# Side-chain replacements in a nanobody designed against an ArsR family regulator

The target is an ArsR family transcriptional regulator from Actinomycetes.

Target sequence: MSASAGLSPAATRDTQDLAKVLRVIADPVRLQLIALLADAPDQEACVCDLVEGTGLTQPTISHHLKKIHEVGLLDRERRGVWVYYRLRDGAMDAVAQQFSALGRPGA

Starting nanobody, numbered sequentially along the chain: QVQLQESGGGLVQAGGSLRLSCAASGNVDSRTPFGWYRQAPGKEREFVAGINVGGTAYADSVKGRFTISRDNAKNTVYLQMNSLKPEDTAVYYCAAWESRGGSEYWGQGTQVTVSS

Predicted starting complex, target first:
């Protein structure tokens, strides 16, 4: 019965998972970081690049990226001394599809 | 695939200078992160210097004496080592990391020996 694009087998779990994601991304800084990653080459950047692009401190950016990563929207990878974050292919589309499905009867 | 070849090592007296080069080929571009690492006999490999699009980073032990730079037209990364000390004696390795998947690549190393 769930028309969710997520992998959850039950509608109750789909809404709980979606709510976790929405709570995390309901933050203007986090949306800005997602947008910057989406526009970056290969949809990835190191924390150091995002400091320059936002003017925020590195601990602030790292905190936000960690929260976004924890809900499954980003991949994280160490490259030497730098940590890179990448927006997962299709992750935002999946959230959008789940959100849209809530507004439709019976899907 | 990335291939890395270091050069420029040798024997130098304390206080002297050397410039190491790391020629890169394969899947590299101006955004590829590079690093220099070193390993002295009986010790673990340690970070020396790194460069990516966001800038450079240095180990505390080399700040002010070593400079990393890159020439994107030649896909070559350099380590200028000034005011060398005997404790800088090591095999120096160049490293690079591919985007997506994070595969790491290493050169075979170049020996730097600093005598007193």
């Amino acid at each position: 019965m769930s028309a969710s694009a997520g992998l959850s087998p039950a509608a109750t779990r789909d809404t709980q998972d979606l709510a976790k994601v929405l709570r995390v991304i309901a933050d203007p800084v986090r949306l800005q970081l997602i947008a910057l990653l989406a526009d970056a080459p290969d949809q990835e950047a190191c924390v150091c690049d995002l400091v320059e692009g936002t003017g925020l401190t590195q601990p602030t950016i790292s905190h936000h990226l960690k929260k976004i990563h924890e809900v499954g929207l980003l991949d994280r990878e160490r490259r030497g001394v730098w940590v890179y974050y990448r927006l997962r292919d299709g992750a935002m589309d999946a959230v959008a599809q789940q959100f849209s499905a809530l507004g439709r009867p019976g899907a | 695939q990335v291939q890395l070849q270091e050069s420029g090592g040798g024997l130098v007296q304390a206080g002297g200078s050397l410039r190491l080069s790391c020629a890169a080929s394969g899947n590299v571009d101006s955004r590829t992160p590079f690093g220099w690492y070193r390993q002295a006999p009986g010790k673990e490999r340690e970070f020396v210097a790194g460069i990516n699009v966001g800038g450079t980073a240095y180990a505390d032990s080399v700040k002010g004496r070593f400079t990393i730079s890159r020439d994107n037209a030649k896909n070559t990364v350099y380590l200028q080592m000034n005011s060398l000390k005997p404790e800088d004696t090591a095999v120096y390795y160049c490293a690079a990391w591919e985007s997506r998947g994070g595969s790491e690549y290493w050169g075979q190393g170049t020996q730097v020996t600093v005598s007193s």

All structures and binding changes described here are computational predictions, not experimental observations.

## Round 1: P33L

The CDR1 replacement P33L is predicted to weaken binding relative to the starting design and is dropped. Pro33 rests against the target's Trp82 and Tyr84, whereas the leucine variant cannot be placed reliably on the target. Leucine may reach too far for the space beside these rings.

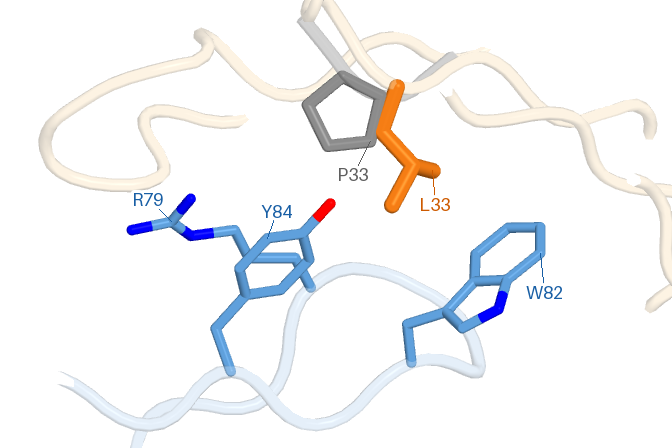
P33L with target Arg79, Trp82 and Tyr84, showing the old side chain in gray, the new one in orange and target residues in blue. Throughout, dashed lines are the polar contacts of just the one model drawn; the text follows the consensus of the predictions, so the two can differ.

## Round 2: S99V and R100Y

With S99V and R100Y in CDR3, the nanobody is predicted to bind far more weakly, so neither is kept. Ser99 grazes target Asp42, Glu44 and Arg79, while Arg100 lies against target Arg86 despite their shared positive charge. Removing that repulsion might seem helpful, but the variant has no dependable binding mode, and either replacement could be responsible.

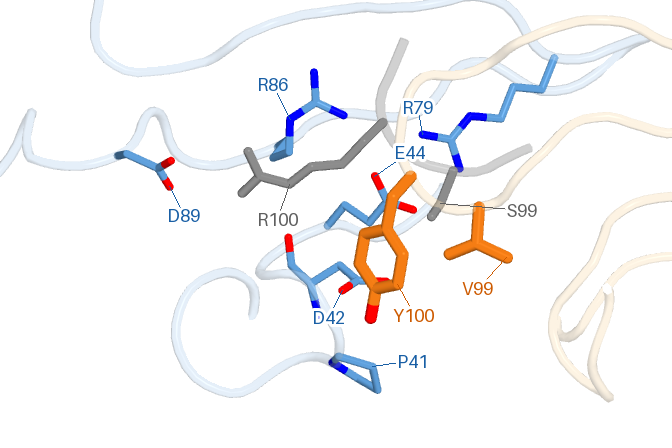
S99V and R100Y, overlaid on the earlier pose, with target Pro41, Asp42, Glu44, Arg79, Arg86 and Asp89.

## Round 3: G101V

G101V in CDR3 leaves predicted binding essentially unchanged and is not adopted. The backbone hydrogen bond from Gly101 to target Glu77 gives way to a faint contact, and binder Gly54 loses its backbone hydrogen bond to target Asp49. New packing between binder Arg100 and target Asp42 may offset these losses.

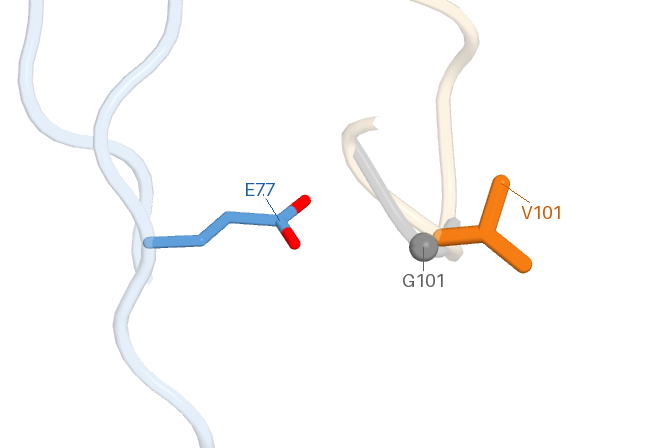
G101V beside target Glu77.

## Round 4: G55N

G55N in CDR2 is predicted to strengthen binding, making this the best design so far. Gly55 only brushes target Trp82, but asparagine packs against both Trp82 and Cys48 and hydrogen-bonds to target Asp49. The added polar side chain appears to more than repay the loss of the backbone bond between binder Gly54 and that aspartate.

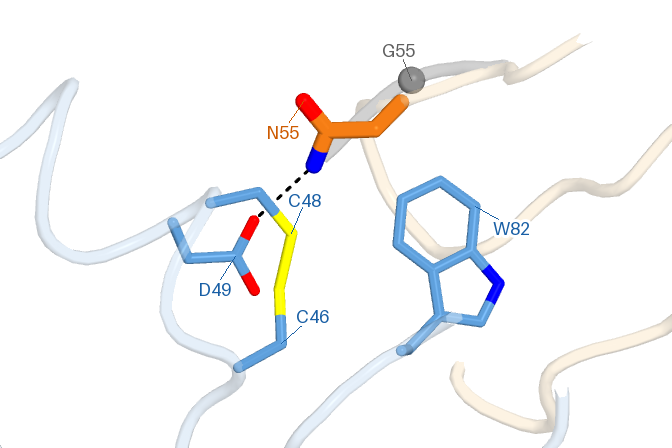
G55N with target Cys46, Cys48, Asp49 and Trp82.

## Round 5: R31W and G101N

Combining R31W in CDR1 with G101N in CDR3 gives a variant that greatly underperforms the best design so far in silico and is discarded. Arg31 packs against target Pro41 and forms a salt bridge with Asp42, while Gly101 now only skims target Glu77. No reliable complex emerges for the variant. Tryptophan cannot supply the salt bridge, which is a plausible cause, although the two replacements are not separated.

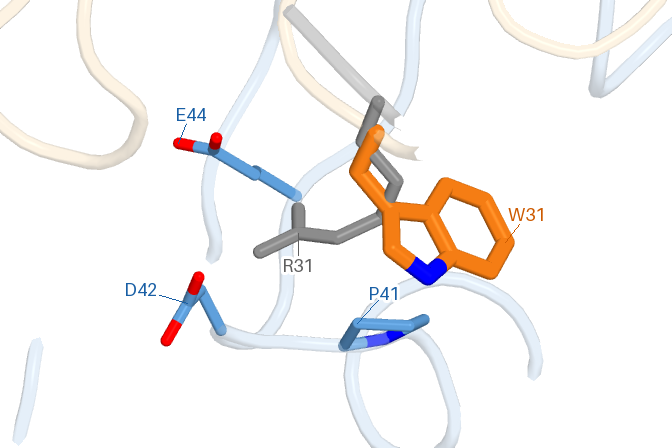
R31W with target Pro41, Asp42 and Glu44.

## Round 6: G50D and S99L

Together, G50D in CDR2 and S99L in CDR3 are predicted to weaken binding sharply, and both are dropped. The original residues make only marginal contacts, Gly50 with target Trp82 and Ser99 with target Glu44 and Arg79. The variant's placement is too uncertain for its contacts to explain the loss.

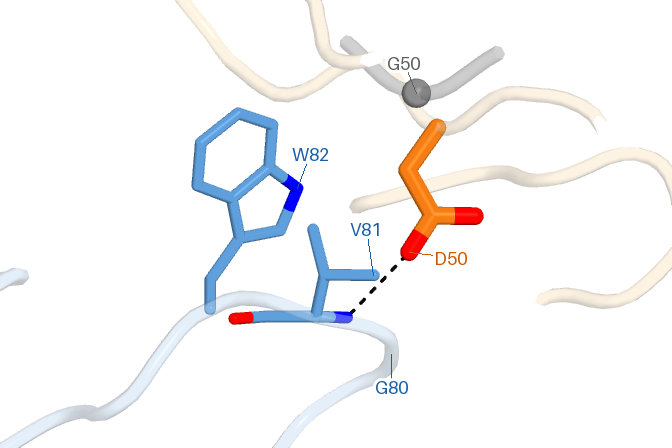
G50D with target Gly80, Val81 and Trp82.

## Round 7: G50D

With G50D alone, the nanobody is again predicted to bind far more weakly, and glycine stays. This replacement is therefore sufficient to explain the previous result, leaving the effect of S99L unknown. No trustworthy pose is available, but there may be too little room for a side chain where Gly50 approaches target Trp82.

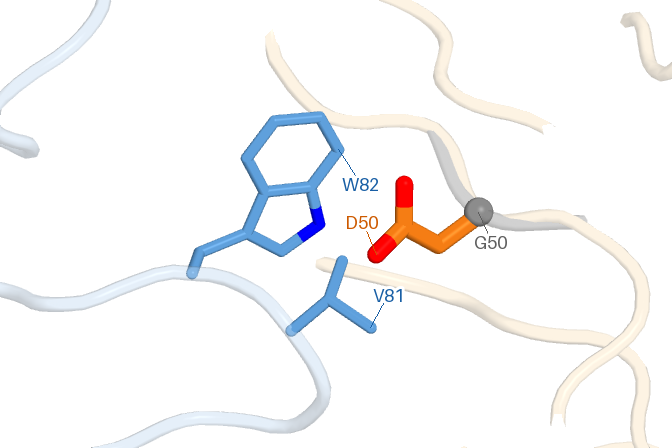
G50D, overlaid on the earlier pose, with target Val81 and Trp82.

## Round 8: S99D

The CDR3 replacement S99D underperforms in silico and is not kept. Where serine lightly touches target Glu44 and Arg79, aspartate gains a backbone hydrogen bond to Arg79, and binder Arg100 comes to rest on target Arg86. However, the new carboxylate sits near the target's acidic Asp42 and Glu44, and repulsion probably outweighs the gains.

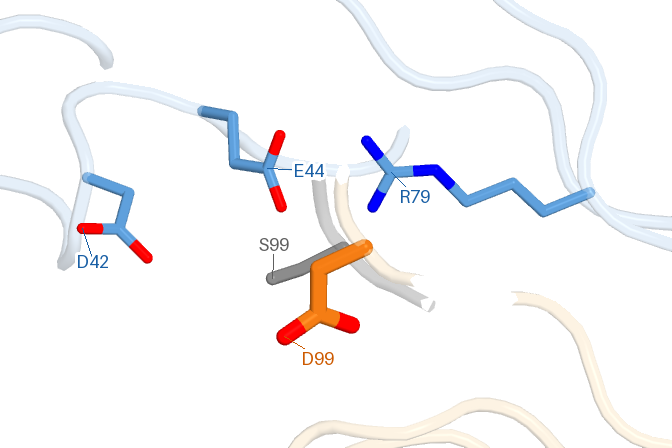
S99D with target Asp42, Glu44 and Arg79.

## Round 9: N52R and E98P

The variant carrying N52R in CDR2 and E98P in CDR3 is predicted to bind more tightly, and both join G55N in the best design so far. Asn52 packs only against target Trp82. Arginine keeps that contact, extends over target Cys46 and Cys48, hydrogen-bonds to Tyr84 and forms a salt bridge with Asp49, which loses its hydrogen bond to binder Asn55.

Glu98 grazes target Arg79, whereas Pro98 has no persistent target contact. The contacts point to arginine as the source of the gain, but proline could contribute by stiffening CDR3, and neither replacement is tested alone.

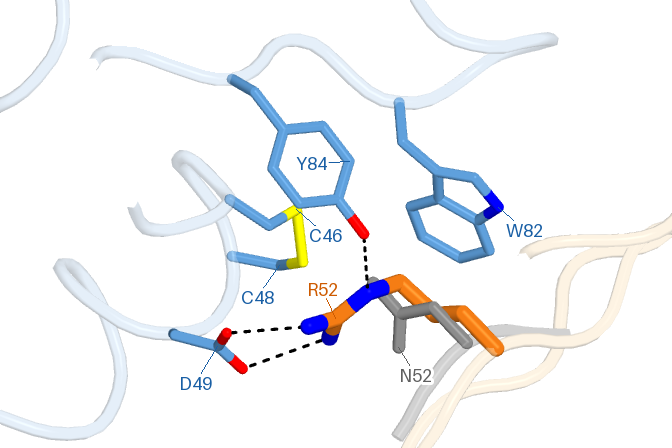
N52R with target Cys46, Cys48, Asp49, Trp82 and Tyr84.

## Round 10: R31M and R100N

R31M in CDR1 and R100N in CDR3 are jointly predicted to weaken binding, so both arginines remain. Methionine gives up the salt bridge to target Asp42 and finds no lasting contact. Asparagine avoids the like-charge pairing with target Arg86 but sacrifices the packing, only skimming that residue and target Arg79. As in round 5, the lost salt bridge is a likely but unisolated cause.

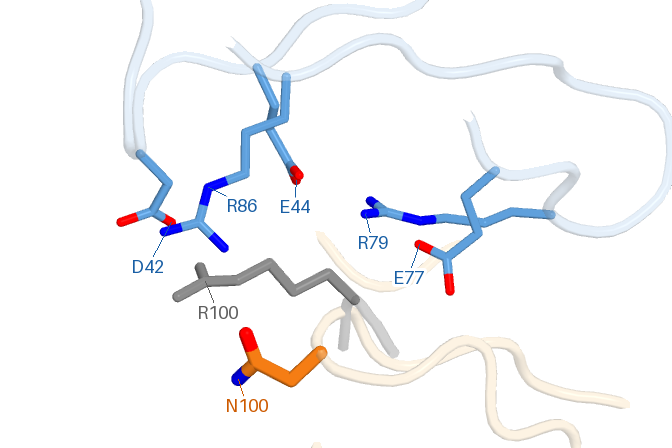
R100N with target Asp42, Glu44, Glu77, Arg79 and Arg86.

## Round 11: S99P

S99P in CDR3 performs on a par with the best design so far in silico and is not adopted. Serine's faint contacts with target Glu77 and Arg79 become equally faint ones with Glu44 and Arg79, and binder Arg100 gains packing against target Asp42. This loosely engaged position seems to tolerate proline without benefiting from it.

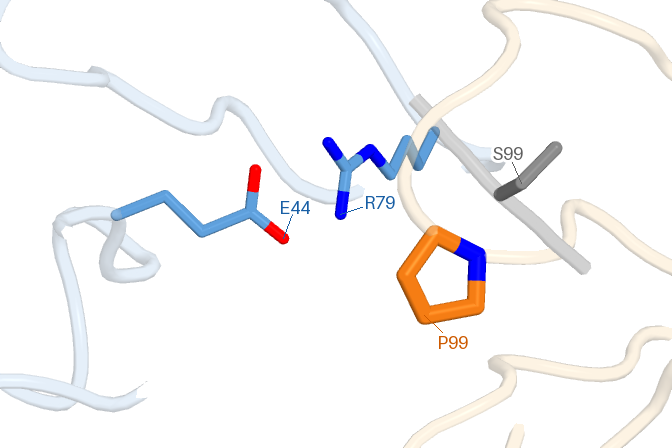
S99P with target Glu44 and Arg79.

## Round 12: G50Y

G50Y in CDR2 is predicted to weaken binding severely and is discarded. Glycine sits just within reach of target Trp82, while the tyrosine variant has no well-defined pose. Since an aromatic and an acidic residue both fare badly here, limited space or a need for glycine's backbone flexibility is a likelier explanation than charge alone.

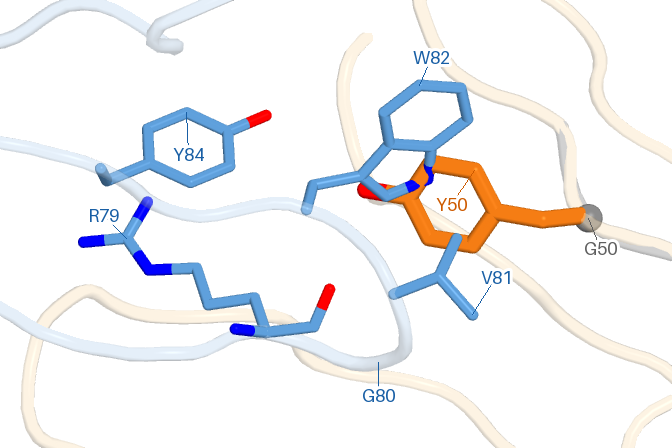
G50Y, overlaid on the earlier pose, with target Arg79, Gly80, Val81, Trp82 and Tyr84.

## Round 13: P33V

P33V in CDR1 outperforms the best design so far in silico and is carried forward. Valine preserves proline's packing against target Trp82 and Tyr84 and adds Arg79, although binder Asn55 loses its packing against target Cys48. A compact, branched side chain apparently suits this site better than the longer leucine, which was tested in an earlier background.

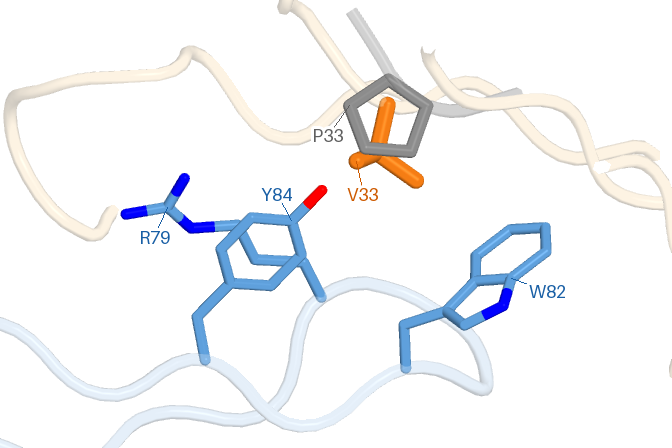
P33V with target Arg79, Trp82 and Tyr84.

## Round 14: R52Y

With R52Y in CDR2, the nanobody is predicted to bind much more weakly, and arginine is retained. Tyrosine still covers target Cys46, Cys48 and Trp82, and also packs against Asp49 and Tyr84. However, a hydrogen bond replaces the salt bridge to Asp49, and the hydrogen bond to Tyr84 disappears. Broad packing seems a poor substitute for arginine's charge and polar contacts.

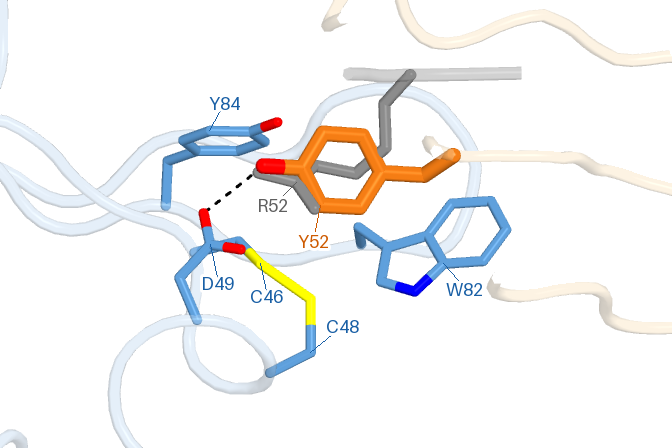
R52Y with target Cys46, Cys48, Asp49, Trp82 and Tyr84.

## Round 15: R52F

R52F underperforms by a wide margin in silico and is dropped. Phenylalanine lies against target Cys46, Cys48, Trp82 and Tyr84 but can make neither of arginine's polar interactions. Binder Arg31 now pairs with target Asp49, abandoning Pro41 and Asp42. Both aromatic variants thus suggest that Asp49 is best served by a positive charge at binder position 52.

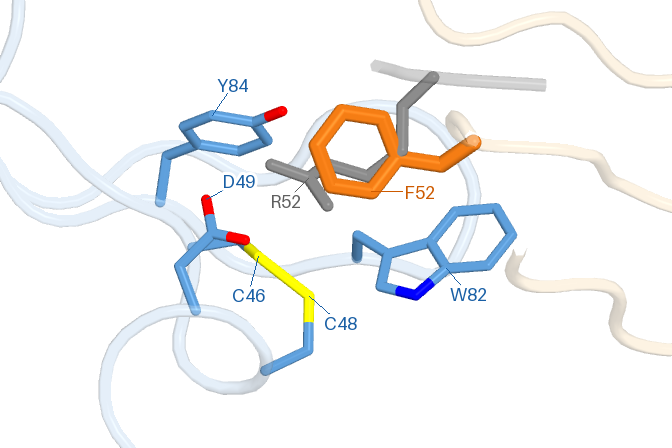
R52F with target Cys46, Cys48, Asp49, Trp82 and Tyr84.

## Round 16: V33W

The CDR1 replacement V33W is predicted to weaken binding greatly, so valine stays. Val33 nestles against target Arg79, Trp82 and Tyr84, whereas the tryptophan variant cannot be positioned with confidence. As with leucine, the side chain probably exceeds the available space.

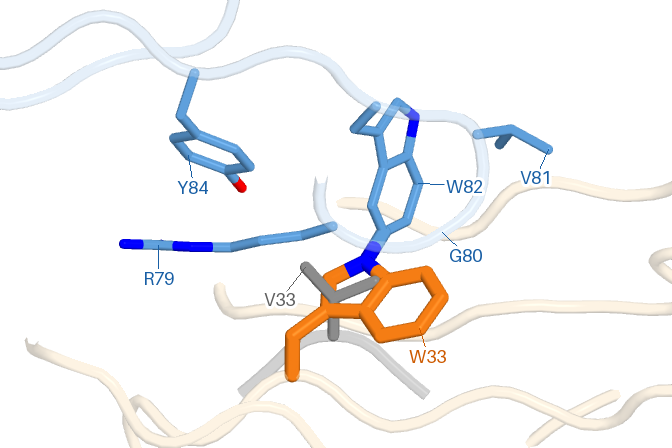
V33W with target Arg79, Gly80, Val81, Trp82 and Tyr84.

## Round 17: W97Q

W97Q in CDR3 yields a nanobody predicted to bind far more weakly and is not kept. Trp97 lies against target Arg79 and Gly80. Glutamine retains the Arg79 contact and adds hydrogen bonds to target Glu77 and the Arg78 backbone, but loses the packing against Gly80. These bonds, which compete with water, apparently cannot replace the broad indole surface.

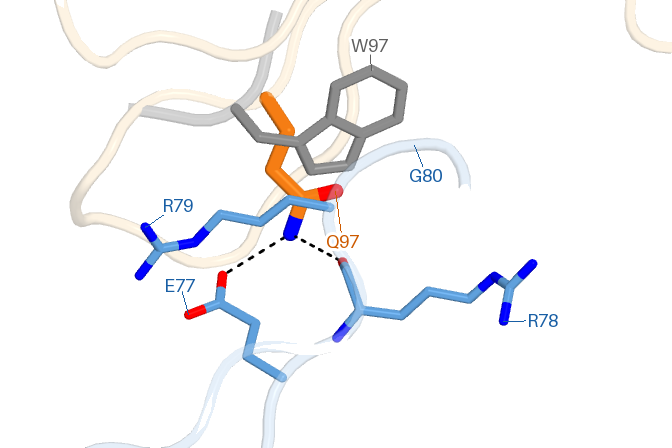
W97Q with target Glu77, Arg78, Arg79 and Gly80.

## The resulting design and what the target favors

The best design overall carries P33V, N52R, G55N and E98P. It is predicted to bind far more tightly than the starting nanobody, with a confidently modelled interface.

Final sequence: QVQLQESGGGLVQAGGSLRLSCAASGNVDSRTVFGWYRQAPGKEREFVAGIRVGNTAYADSVKGRFTISRDNAKNTVYLQMNSLKPEDTAVYYCAAWPSRGGSEYWGQGTQVTVSS

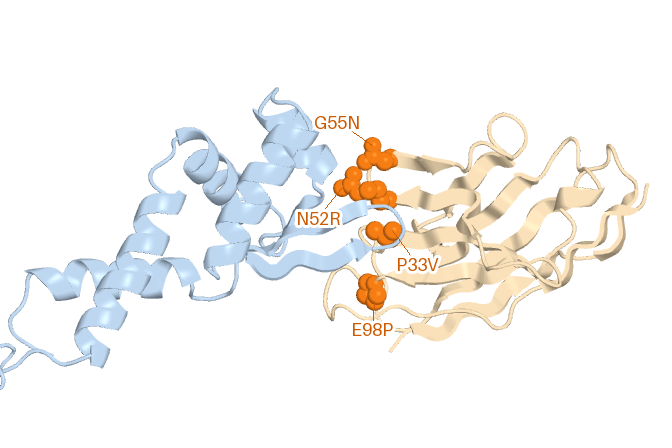
The final complex, with the target in pale blue, the nanobody in pale orange and side chains that differ from the start as orange spheres.

The predictions favor a binder that surrounds target Trp82, here with Val33, Arg52, Asn55 and Ala57. Position 33 does best with a compact hydrophobic residue, and position 55 with asparagine over glycine. Position 52 favors arginine, which combines packing with a salt bridge to target Asp49 and a hydrogen bond to Tyr84.

Around this core, the predictions favor keeping the large aromatic Trp97 against target Arg79 and Gly80. Binder Arg31, paired with target Asp42, also seems worth preserving, although that evidence comes from double replacements. Framework Phe47, never varied, rests on target Val81, while binder Ser99 makes a backbone hydrogen bond to target Arg79 and binder Arg100 packs against target Asp42.

The predictions disfavor leucine or tryptophan at binder position 33, aspartate or tyrosine in place of Gly50, aromatic residues at 52, glutamine at 97, and a negative charge at 99, beside the target's acidic Asp42 and Glu44.